# Designing an antibody against holo-[acyl-carrier-protein] synthase

The target is holo-[acyl-carrier-protein] synthase from the Terrabacteria group: MIRAIGVDIADLSRLKKVWQKHPERFLYRHFTPEEIKYCRAKIDPLESIAARFAAKEAFQKCWPENHGWQDVWVEMEGVKPKLKFSAKITKAMQEDNLVAHLSLSHDKDHAIAMVVLEELV

The starting antibody Fv, numbered sequentially along each of its VH and VL chains, is: VH: EVQLVESGGGLVQPGGSLRLSCAASGFTGNDVFSHWVRQAPGKGLEWVAYIFLANGYTYYADSVKGRFTISADTSKNTAYLQMNSLRAEDTAVYYCAREKEDDRLTMELPDYLPYWGQGTLVTVSS VL: DIQMTQSPSSLSASVGDRVTITCRASQSIDDYLAWYQQKPGKAPKLLIYSASNLASGVPSRFSGSRSGTDFTLTISSLQPEDFATYYCQQGYGNGFTFGQGTKVEIK

Structure prediction before any mutation:
């Protein structure tokens, strides 16, 4: 059963401006060290950063409780992006039999993330 | 109410070491930068270092880089400043300060210090 | 490093006077500037953030403005409790920088 759906679109040019003002503080506030390492290894880090920003925002729209940027992150399983969660959120999801699904896409101007929160029966 | 309480100041010889603590209360999360700011007697404010509590990211002023280490134990709501190779010019009142907690309403960083402790005095003298 | 040059270093004024304190950045810092008040033996207190926003609980006689890299703290009608030293602080760079301070003395 679908519990919630969240979608977010990140504007690459707007995100680039904020990142350029605070090149390190912006990254370390919003992303895990592992996410930063992965994205910096890309030929164009901005696309990967924007996609992950959108993913965290899309999840926030699904999730009823407050949480921080470090509580939700993207890891790659092969070529597929997956959402991962802090122990607090993982426990809450397990108690309610919830799983999250993530899809990412981007072009030169935007990144989009979609999160589906599914309740297992 | 947010409160920050510094401790660990005292008299120490040049070349010595000292560890400062900052006990925090009234914060609800770890998405926050914790700072140390110092003030030499009769002088202005000098920023020393910060740590992002959620992931341990640190940044230091050039005057202390390599000699001071900022750290935190989030389970105790406490930040630390380990000061090694102390010099006479490190004599100051050391304040713990914090930025506003991240509320996820904007991607802008707050970049100011609304919360301050009362300070702890470090004297480096022969 | 971003240098913050604050002026004057001190001033004397009477209760009711309009007081202005200036802080100049060595480069563009957008509006990432804060103002603090510090009384003797006390920790600094935030007055203004983001160049012009009044912090919670700060009297409305305090205001901040920006013109390019020049920032101004204004006290519209100086009160006896405003005797203090005032600092600006940039938050644009990876590390923070404070101005040298302005001591305000009441005649």
């Amino acid at each position: 059963m679908i519990r919630a759906i969240g979608v977010d679109i990140a504007d690459l040019s707007r995100l680039k401006k904020v990142w350029q003002k605070h090149p390190e503080r912006f990254l370390y506030r919003h992303f895990t060290p592992e996410e930063i390492k992965y994205c910096r290894a890309k030929i164009d880090p901005l696309e990967s950063i924007a996609a992950r920003f959108a993913a965290k925002e899309a999840f926030q729209k699904c999730w009823p409780e407050n949480h921080g940027w470090q509580d939700v992150w993207v890891e790659m399983e092969g070529v597929k992006p997956k959402l991962k969660f802090s122990a607090k959120i993982t426990k809450a999801m397990q108690e309610d039999n919830l799983v999250a699904h993530l899809s990412l896409s981007h072009d030169k101007d935007h990144a989009i993330a979609m999160v589906v929160l599914e309740e297992l029966v | 109410e947010v409160q920050l309480v510094e401790s660990g100041g005292g008299l120490v010889q040049p070349g010595g070491s000292l560890r400062l603590s900052c006990a925090a209360s009234g914060f609800t999360g770890n998405d926050v930068f914790s700072h140390w700011v110092r003030q030499a007697p009769g002088k202005g404010l000098e920023w020393v270092a910060y740590i992002f509590l959620a992931n341990g990211y640190t940044y230091y002023a050039d005057s202390v880089k390599g000699r001071f280490t900022i750290s935190a134990d989030t389970s105790k709501n406490t930040a630390y400043l380990q000061m090694n190779s102390l010099r006479a010019e490190d004599t100051a009142v050391y304040y713990c300060a914090r930025e506003k907690e991240d509320d996820r309403l904007t991607m802008e960083l707050p970049d100011y210090l609304p919360y301050w402790g009362q300070g702890t005095l470090v004297t480096v003298s022969s | 490093d971003i240098q913050m040059t604050q002026s004057p270093s001190s001033l004397s004024a009477s209760v009711g006077d309009r007081v202005t304190i200036t802080c100049r950045a060595s480069q563009s810092i957008d509006d990432y500037l804060a103002w603090y008040q510090q009384k003797p033996g006390k920790a600094p207190k935030l007055l203004i953030y983001s160049a012009s926003n009044l912090a919670s609980g700060v009297p409305s006689r305090f205001s901040g403005s920006r013109s390019g890299t020049d920032f101004t703290l204004t006290i519209s009608s100086l009160q006896p409790e405003d005797f203090a030293t005032y600092y600006c602080q940039q938050g644009y760079g990876n590390g923070f920088t404070f101005g040298q301070g302005t001591k305000v003395e009441i005649k």

All structures and binding outcomes here are computed rather than measured, so they may be mistaken.

## Trial 1

Q: What happens with VH Y57A in CDR-H2 and VL F96Y in CDR-L3?

A: Predicted affinity falls, and the starting design stays. VL Y96 gains a hydrogen bond to target R25, which the phenylalanine only grazed. VH A57 still touches target Y28, but losing the ring's broad surface may outweigh that gain.

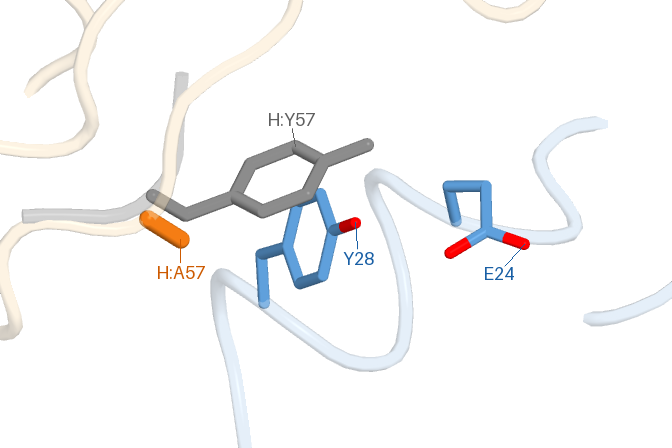
VH Y57A is shown near target E24 and Y28, with the old side chain gray, the new one orange and target residues blue. Throughout, dashed lines are the polar contacts of just the one model drawn; the text counts only contacts that most of the models share.

## Trial 2

Q: How do VH F33E in CDR-H1 and VH L105I in CDR-H3 fare?

A: The modelled interface improves, and both carry forward. Where VH F33 rested against target R25, the glutamate forms salt bridges with R25 and R29, plausibly suiting this positive patch. VH E99 also pairs with target R29, while VH D102 lets go of it. VH position 105 makes no lasting contact before or after.

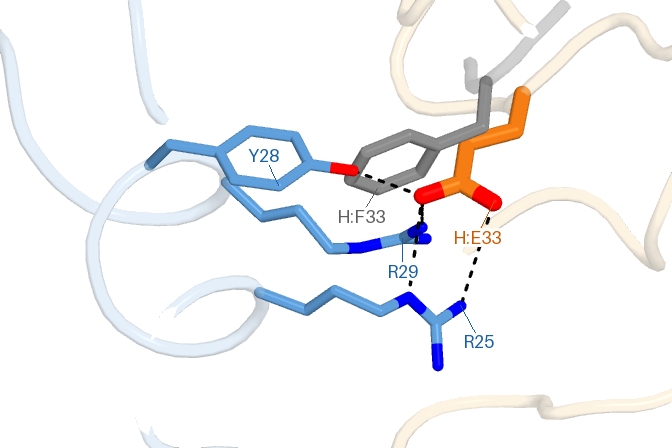
VH F33E is shown with target R25, Y28 and R29.

## Trial 3

Q: What if VH E33F restores the phenylalanine while VL N94D puts an acid in CDR-L3?

A: Predicted affinity rises. VH F33 trades the salt bridges for packing against target R25 and R29. VL N94 only brushed target E24, whereas the aspartate lies against P23 and E24 and hydrogen-bonds to the backbone of E24 and R25. A carboxylate is a good partner for backbone NH groups, which may contribute. The best design so far is now the start plus VH L105I and VL N94D.

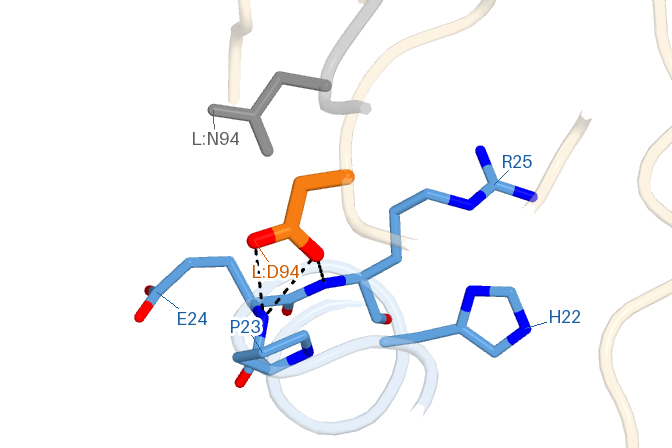
VL N94D is shown with target H22, P23, E24 and R25.

## Trial 4

Q: What comes of pairing VH F33I with VL G91F in CDR-L3?

A: The pair is strongly disfavored by the calculation and is dropped. VH I33 loses the packing on target R25 and scarcely reaches R29, perhaps because a branched side chain covers arginines less well than a flat ring. VL F91 adds bulk yet only skims target H22 and R25.

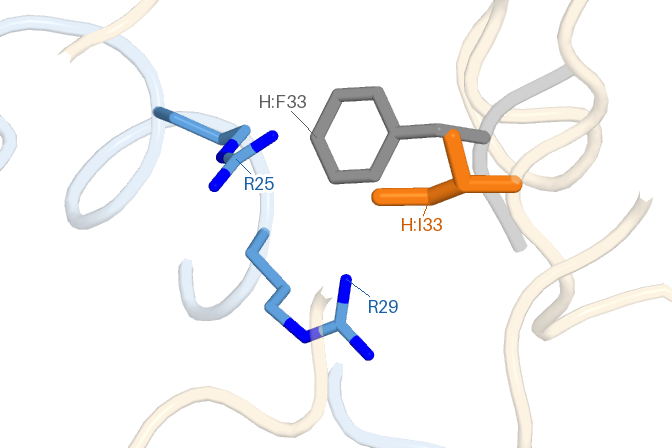
VH F33I is shown with target R25 and R29.

## Trial 5

Q: How does the design respond to VH M107I and VH L109R, both in CDR-H3?

A: The modelled interface deteriorates sharply, so neither is kept. VH I107 holds on to target R14 and F53 but lacks methionine's reach to L15 and V18. VH R109 gives up leucine's contacts with target H22, R25 and F26 and sets a positive charge against R29. Lost hydrophobic packing and charge repulsion are both likely costs.

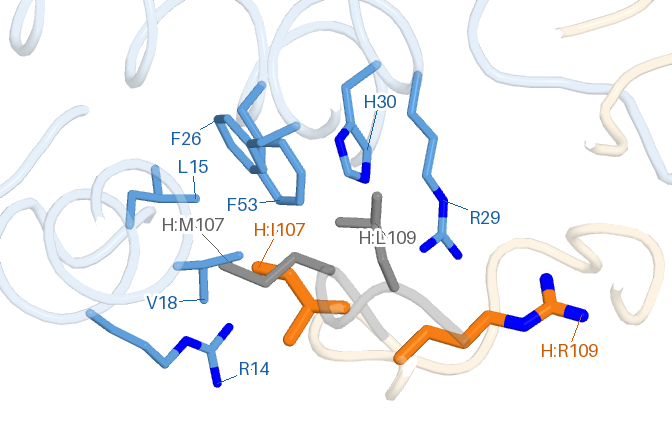
VH M107I and L109R are shown with target R14, L15, V18, F26, R29, H30 and F53.

## Trial 6

Q: What do VH P110K in CDR-H3 and VL G93V in CDR-L3 do?

A: Predicted affinity falls steeply, and both are discarded. The backbone of VL G93 hydrogen-bonds to target K21 and H22, and valine loses both bonds, possibly because the loop needs glycine's small size or flexibility. VH K110 also loses proline's light touch on target R25 and R29.

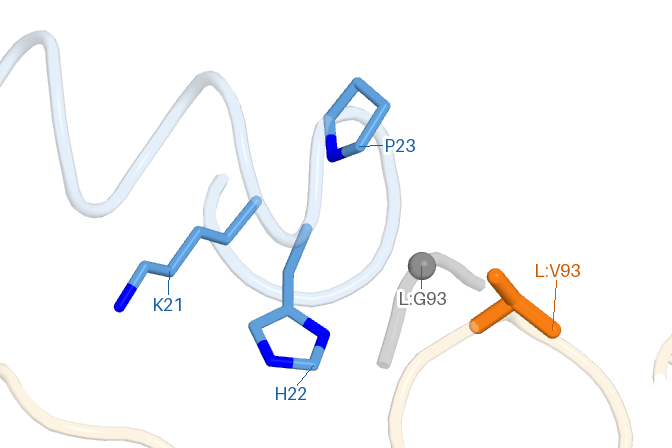
VL G93V is shown with target K21, H22 and P23.

## Trial 7

Q: What follows when VH D31G in CDR-H1 and VH D111L in CDR-H3 remove two acids?

A: The combination is computed to be unfavorable and is set aside. VH G31 loses contact with target G68. VH L111 merely rests against target H22 and R25, where aspartate made a hydrogen bond and a salt bridge. A greasy side chain may be a poor match for these polar neighbors.

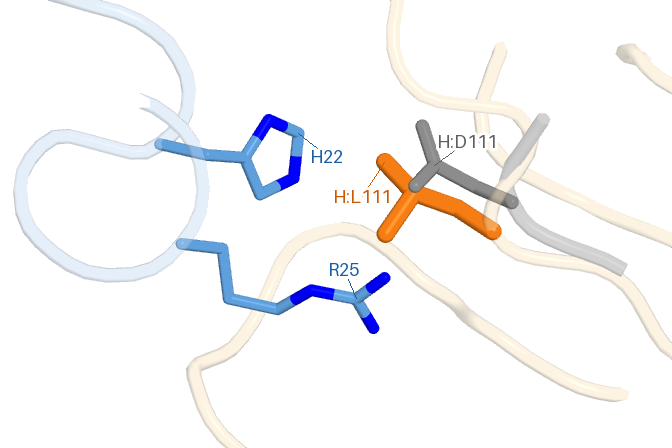
VH D111L is shown with target H22 and R25.

## Trial 8

Q: Where do VH Y57S and VL D94M lead?

A: Predicted affinity falls a long way, and neither is retained. The antibody cannot be placed reliably on the target, so its new contacts are unknown. The substitutions remove both the ring that met target Y28 and the carboxylate that held the backbone of E24 and R25, which may be too much to lose.

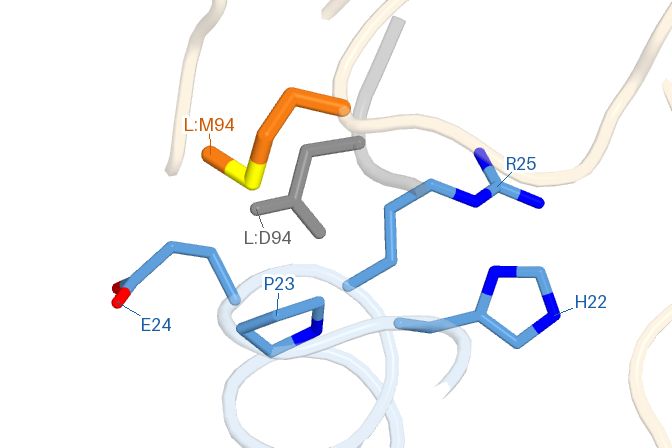
VL D94M, laid onto the earlier design's pose, is shown with target H22, P23, E24 and R25.

## Trial 9

Q: What is the effect of VH D31R together with VH R104H in CDR-H3?

A: They are disfavored by the calculation and left behind. VH R31 adds a salt bridge to target D71 and a hydrogen bond to the H67 backbone. VH H104 stays among target K56, Q60, H67 and W69, but loses arginine's salt bridge to E57 and hydrogen bond to Q60. That charge pair may matter more than the added contacts, since histidine is shorter and usually neutral.

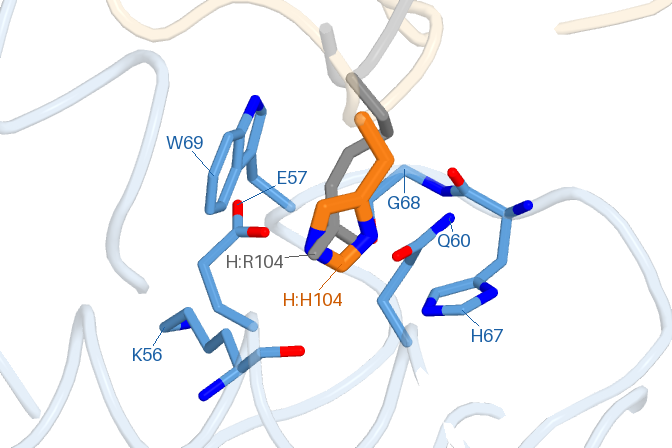
VH R104H is shown with target K56, E57, Q60, H67, G68 and W69.

## Trial 10

Q: How does VH Y50E in CDR-H2 do alongside VL G91T?

A: This pair is computed to be highly unfavorable and is not kept. VH E50 replaces tyrosine's packing on target R25 with a salt bridge, perhaps redundant because VH E99 and D111 already pair with that arginine. VL T91, like glycine, hardly meets target H22, but nearby VL G93 loses its backbone bond to target K21.

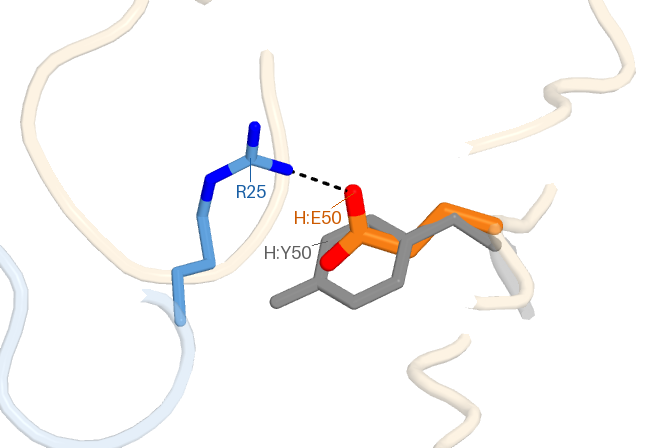
VH Y50E is shown with target R25.

## Trial 11

Q: What about VH Y57M with VL G93Y?

A: The modelled interface deteriorates, and the best design so far stands. VH M57 keeps contact with target Y28 and adds E24. VL Y93 preserves the backbone bonds to target K21 and H22 and also leans on P23. These contacts do not explain the decline.

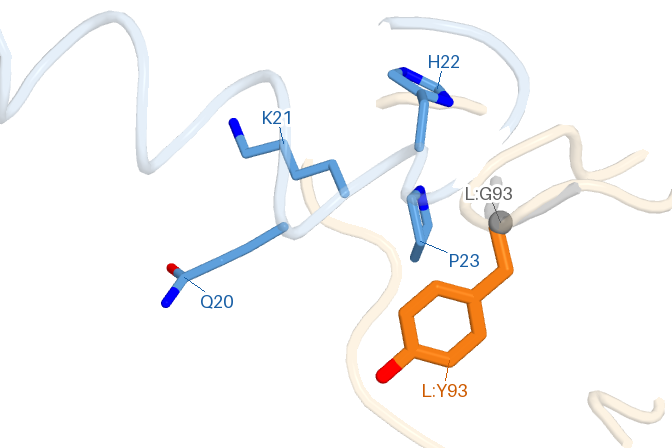
VL G93Y is shown with target Q20, K21, H22 and P23.

## Trial 12

Q: What results from the adjacent CDR-L3 substitutions VL Y92F and VL G93K?

A: Predicted affinity falls, so both are dropped. VL F92 still lies against target K21, and its backbone gains a bond to H22. VL K93 exchanges glycine's backbone bonds for glancing contacts with target Q20, K21, H22 and R25. Lysine may also be unwelcome near these basic residues.

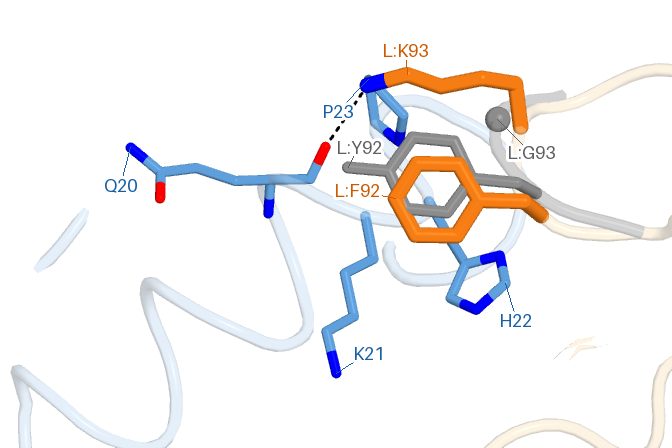
VL G93K and Y92F are shown with target Q20, K21, H22 and P23.

## Trial 13

Q: How do VH N55T in CDR-H2 and VL Y32D in CDR-L1 turn out?

A: Predicted affinity is about unchanged, and the pair is not adopted. VH T55 still touches target Q70 but loses the hydrogen bonds to it and to the Y28 backbone. VL D32 gains a salt bridge with target K21 while giving up packing on H22. The gains and losses may cancel.

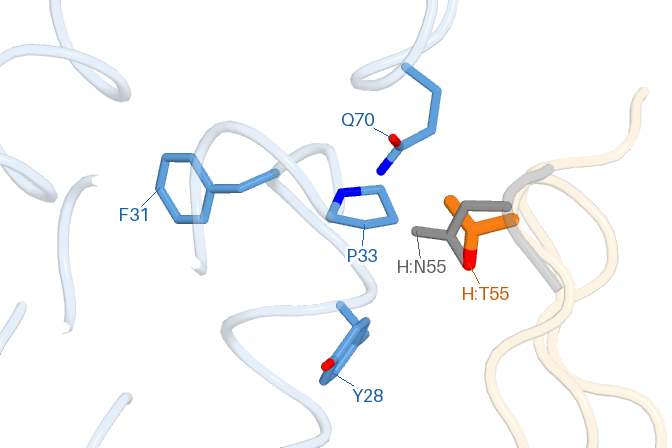
VH N55T is shown with target Y28, F31, P33 and Q70.

## Trial 14

Q: What happens when VH Y57V accompanies VL G93D?

A: The calculation heavily disfavors them, and neither carries forward. No trustworthy model of the complex emerges. Possible causes are the missing ring beside target Y28 and an added side chain where glycine approached K21 and H22.

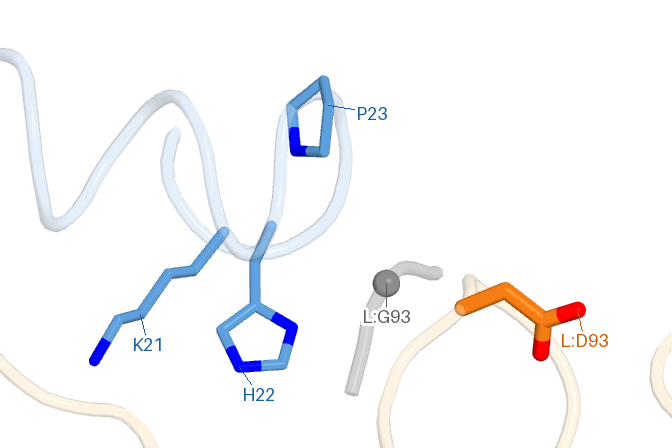
VL G93D is shown with target K21, H22 and P23.

## Trial 15

Q: What do VH Y57F and VH D111N do together?

A: Predicted affinity rises, and both are kept. VH F57 sheds the hydroxyl, keeps a ring against target Y28 and adds packing on E24. VH N111 loses aspartate's hydrogen bond to target H22 and salt bridge with R25, while VL Y32 picks up a hydrogen bond to H22. The salt bridge thus appears dispensable, though neither substitution can be credited alone.

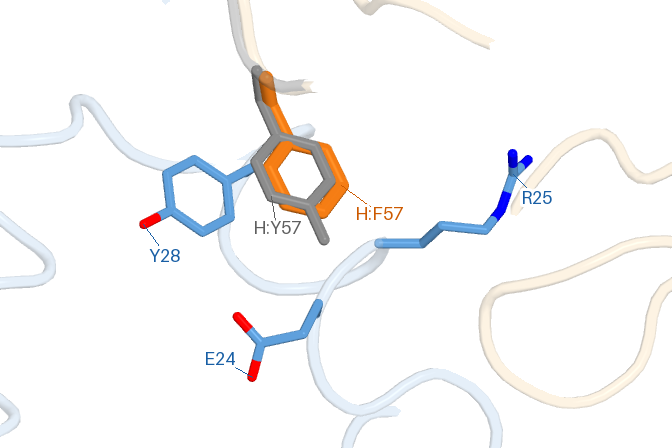
VH Y57F is shown with target E24, R25 and Y28.

## The resulting design and what the target wants

The best design overall carries VH Y57F, L105I and D111N with VL N94D, and its predicted affinity is far above the start's: VH: EVQLVESGGGLVQPGGSLRLSCAASGFTGNDVFSHWVRQAPGKGLEWVAYIFLANGFTYYADSVKGRFTISADTSKNTAYLQMNSLRAEDTAVYYCAREKEDDRITMELPNYLPYWGQGTLVTVSS VL: DIQMTQSPSSLSASVGDRVTITCRASQSIDDYLAWYQQKPGKAPKLLIYSASNLASGVPSRFSGSRSGTDFTLTISSLQPEDFATYYCQQGYGDGFTFGQGTKVEIK

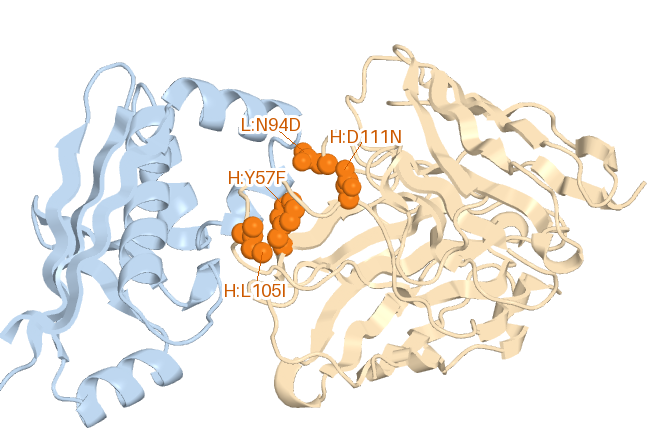
The final complex is shown with the target pale blue, the binder pale orange and the side chains that differ from the start as orange spheres.

Because the substitutions come in pairs, preferences at single positions are inferences. Around target R25, Y28 and R29, the predictions favor aromatic rings at VH 50 and 57 and phenylalanine at VH 33, where glutamate also appears workable. VH F52, E99 and D102 contact the same patch but are never varied. In CDR-H3, the predictions favor arginine at VH 104 to reach target E57, methionine at VH 107 against target L15, V18 and F53, and leucine at VH 109 against target F26.

Along target K21 to R25, they favor glycine at VL 91 and 93 and aspartate at VL 94, with the latter two supplying hydrogen bonds that involve the backbone.

The calculation argues against enlarging those glycines, removing the ring at VH 57, or placing a positive charge beside target R29. At VH 111, it leans toward a small polar side chain over leucine. A new salt bridge alone is no assurance of higher predicted affinity, especially when it costs existing packing.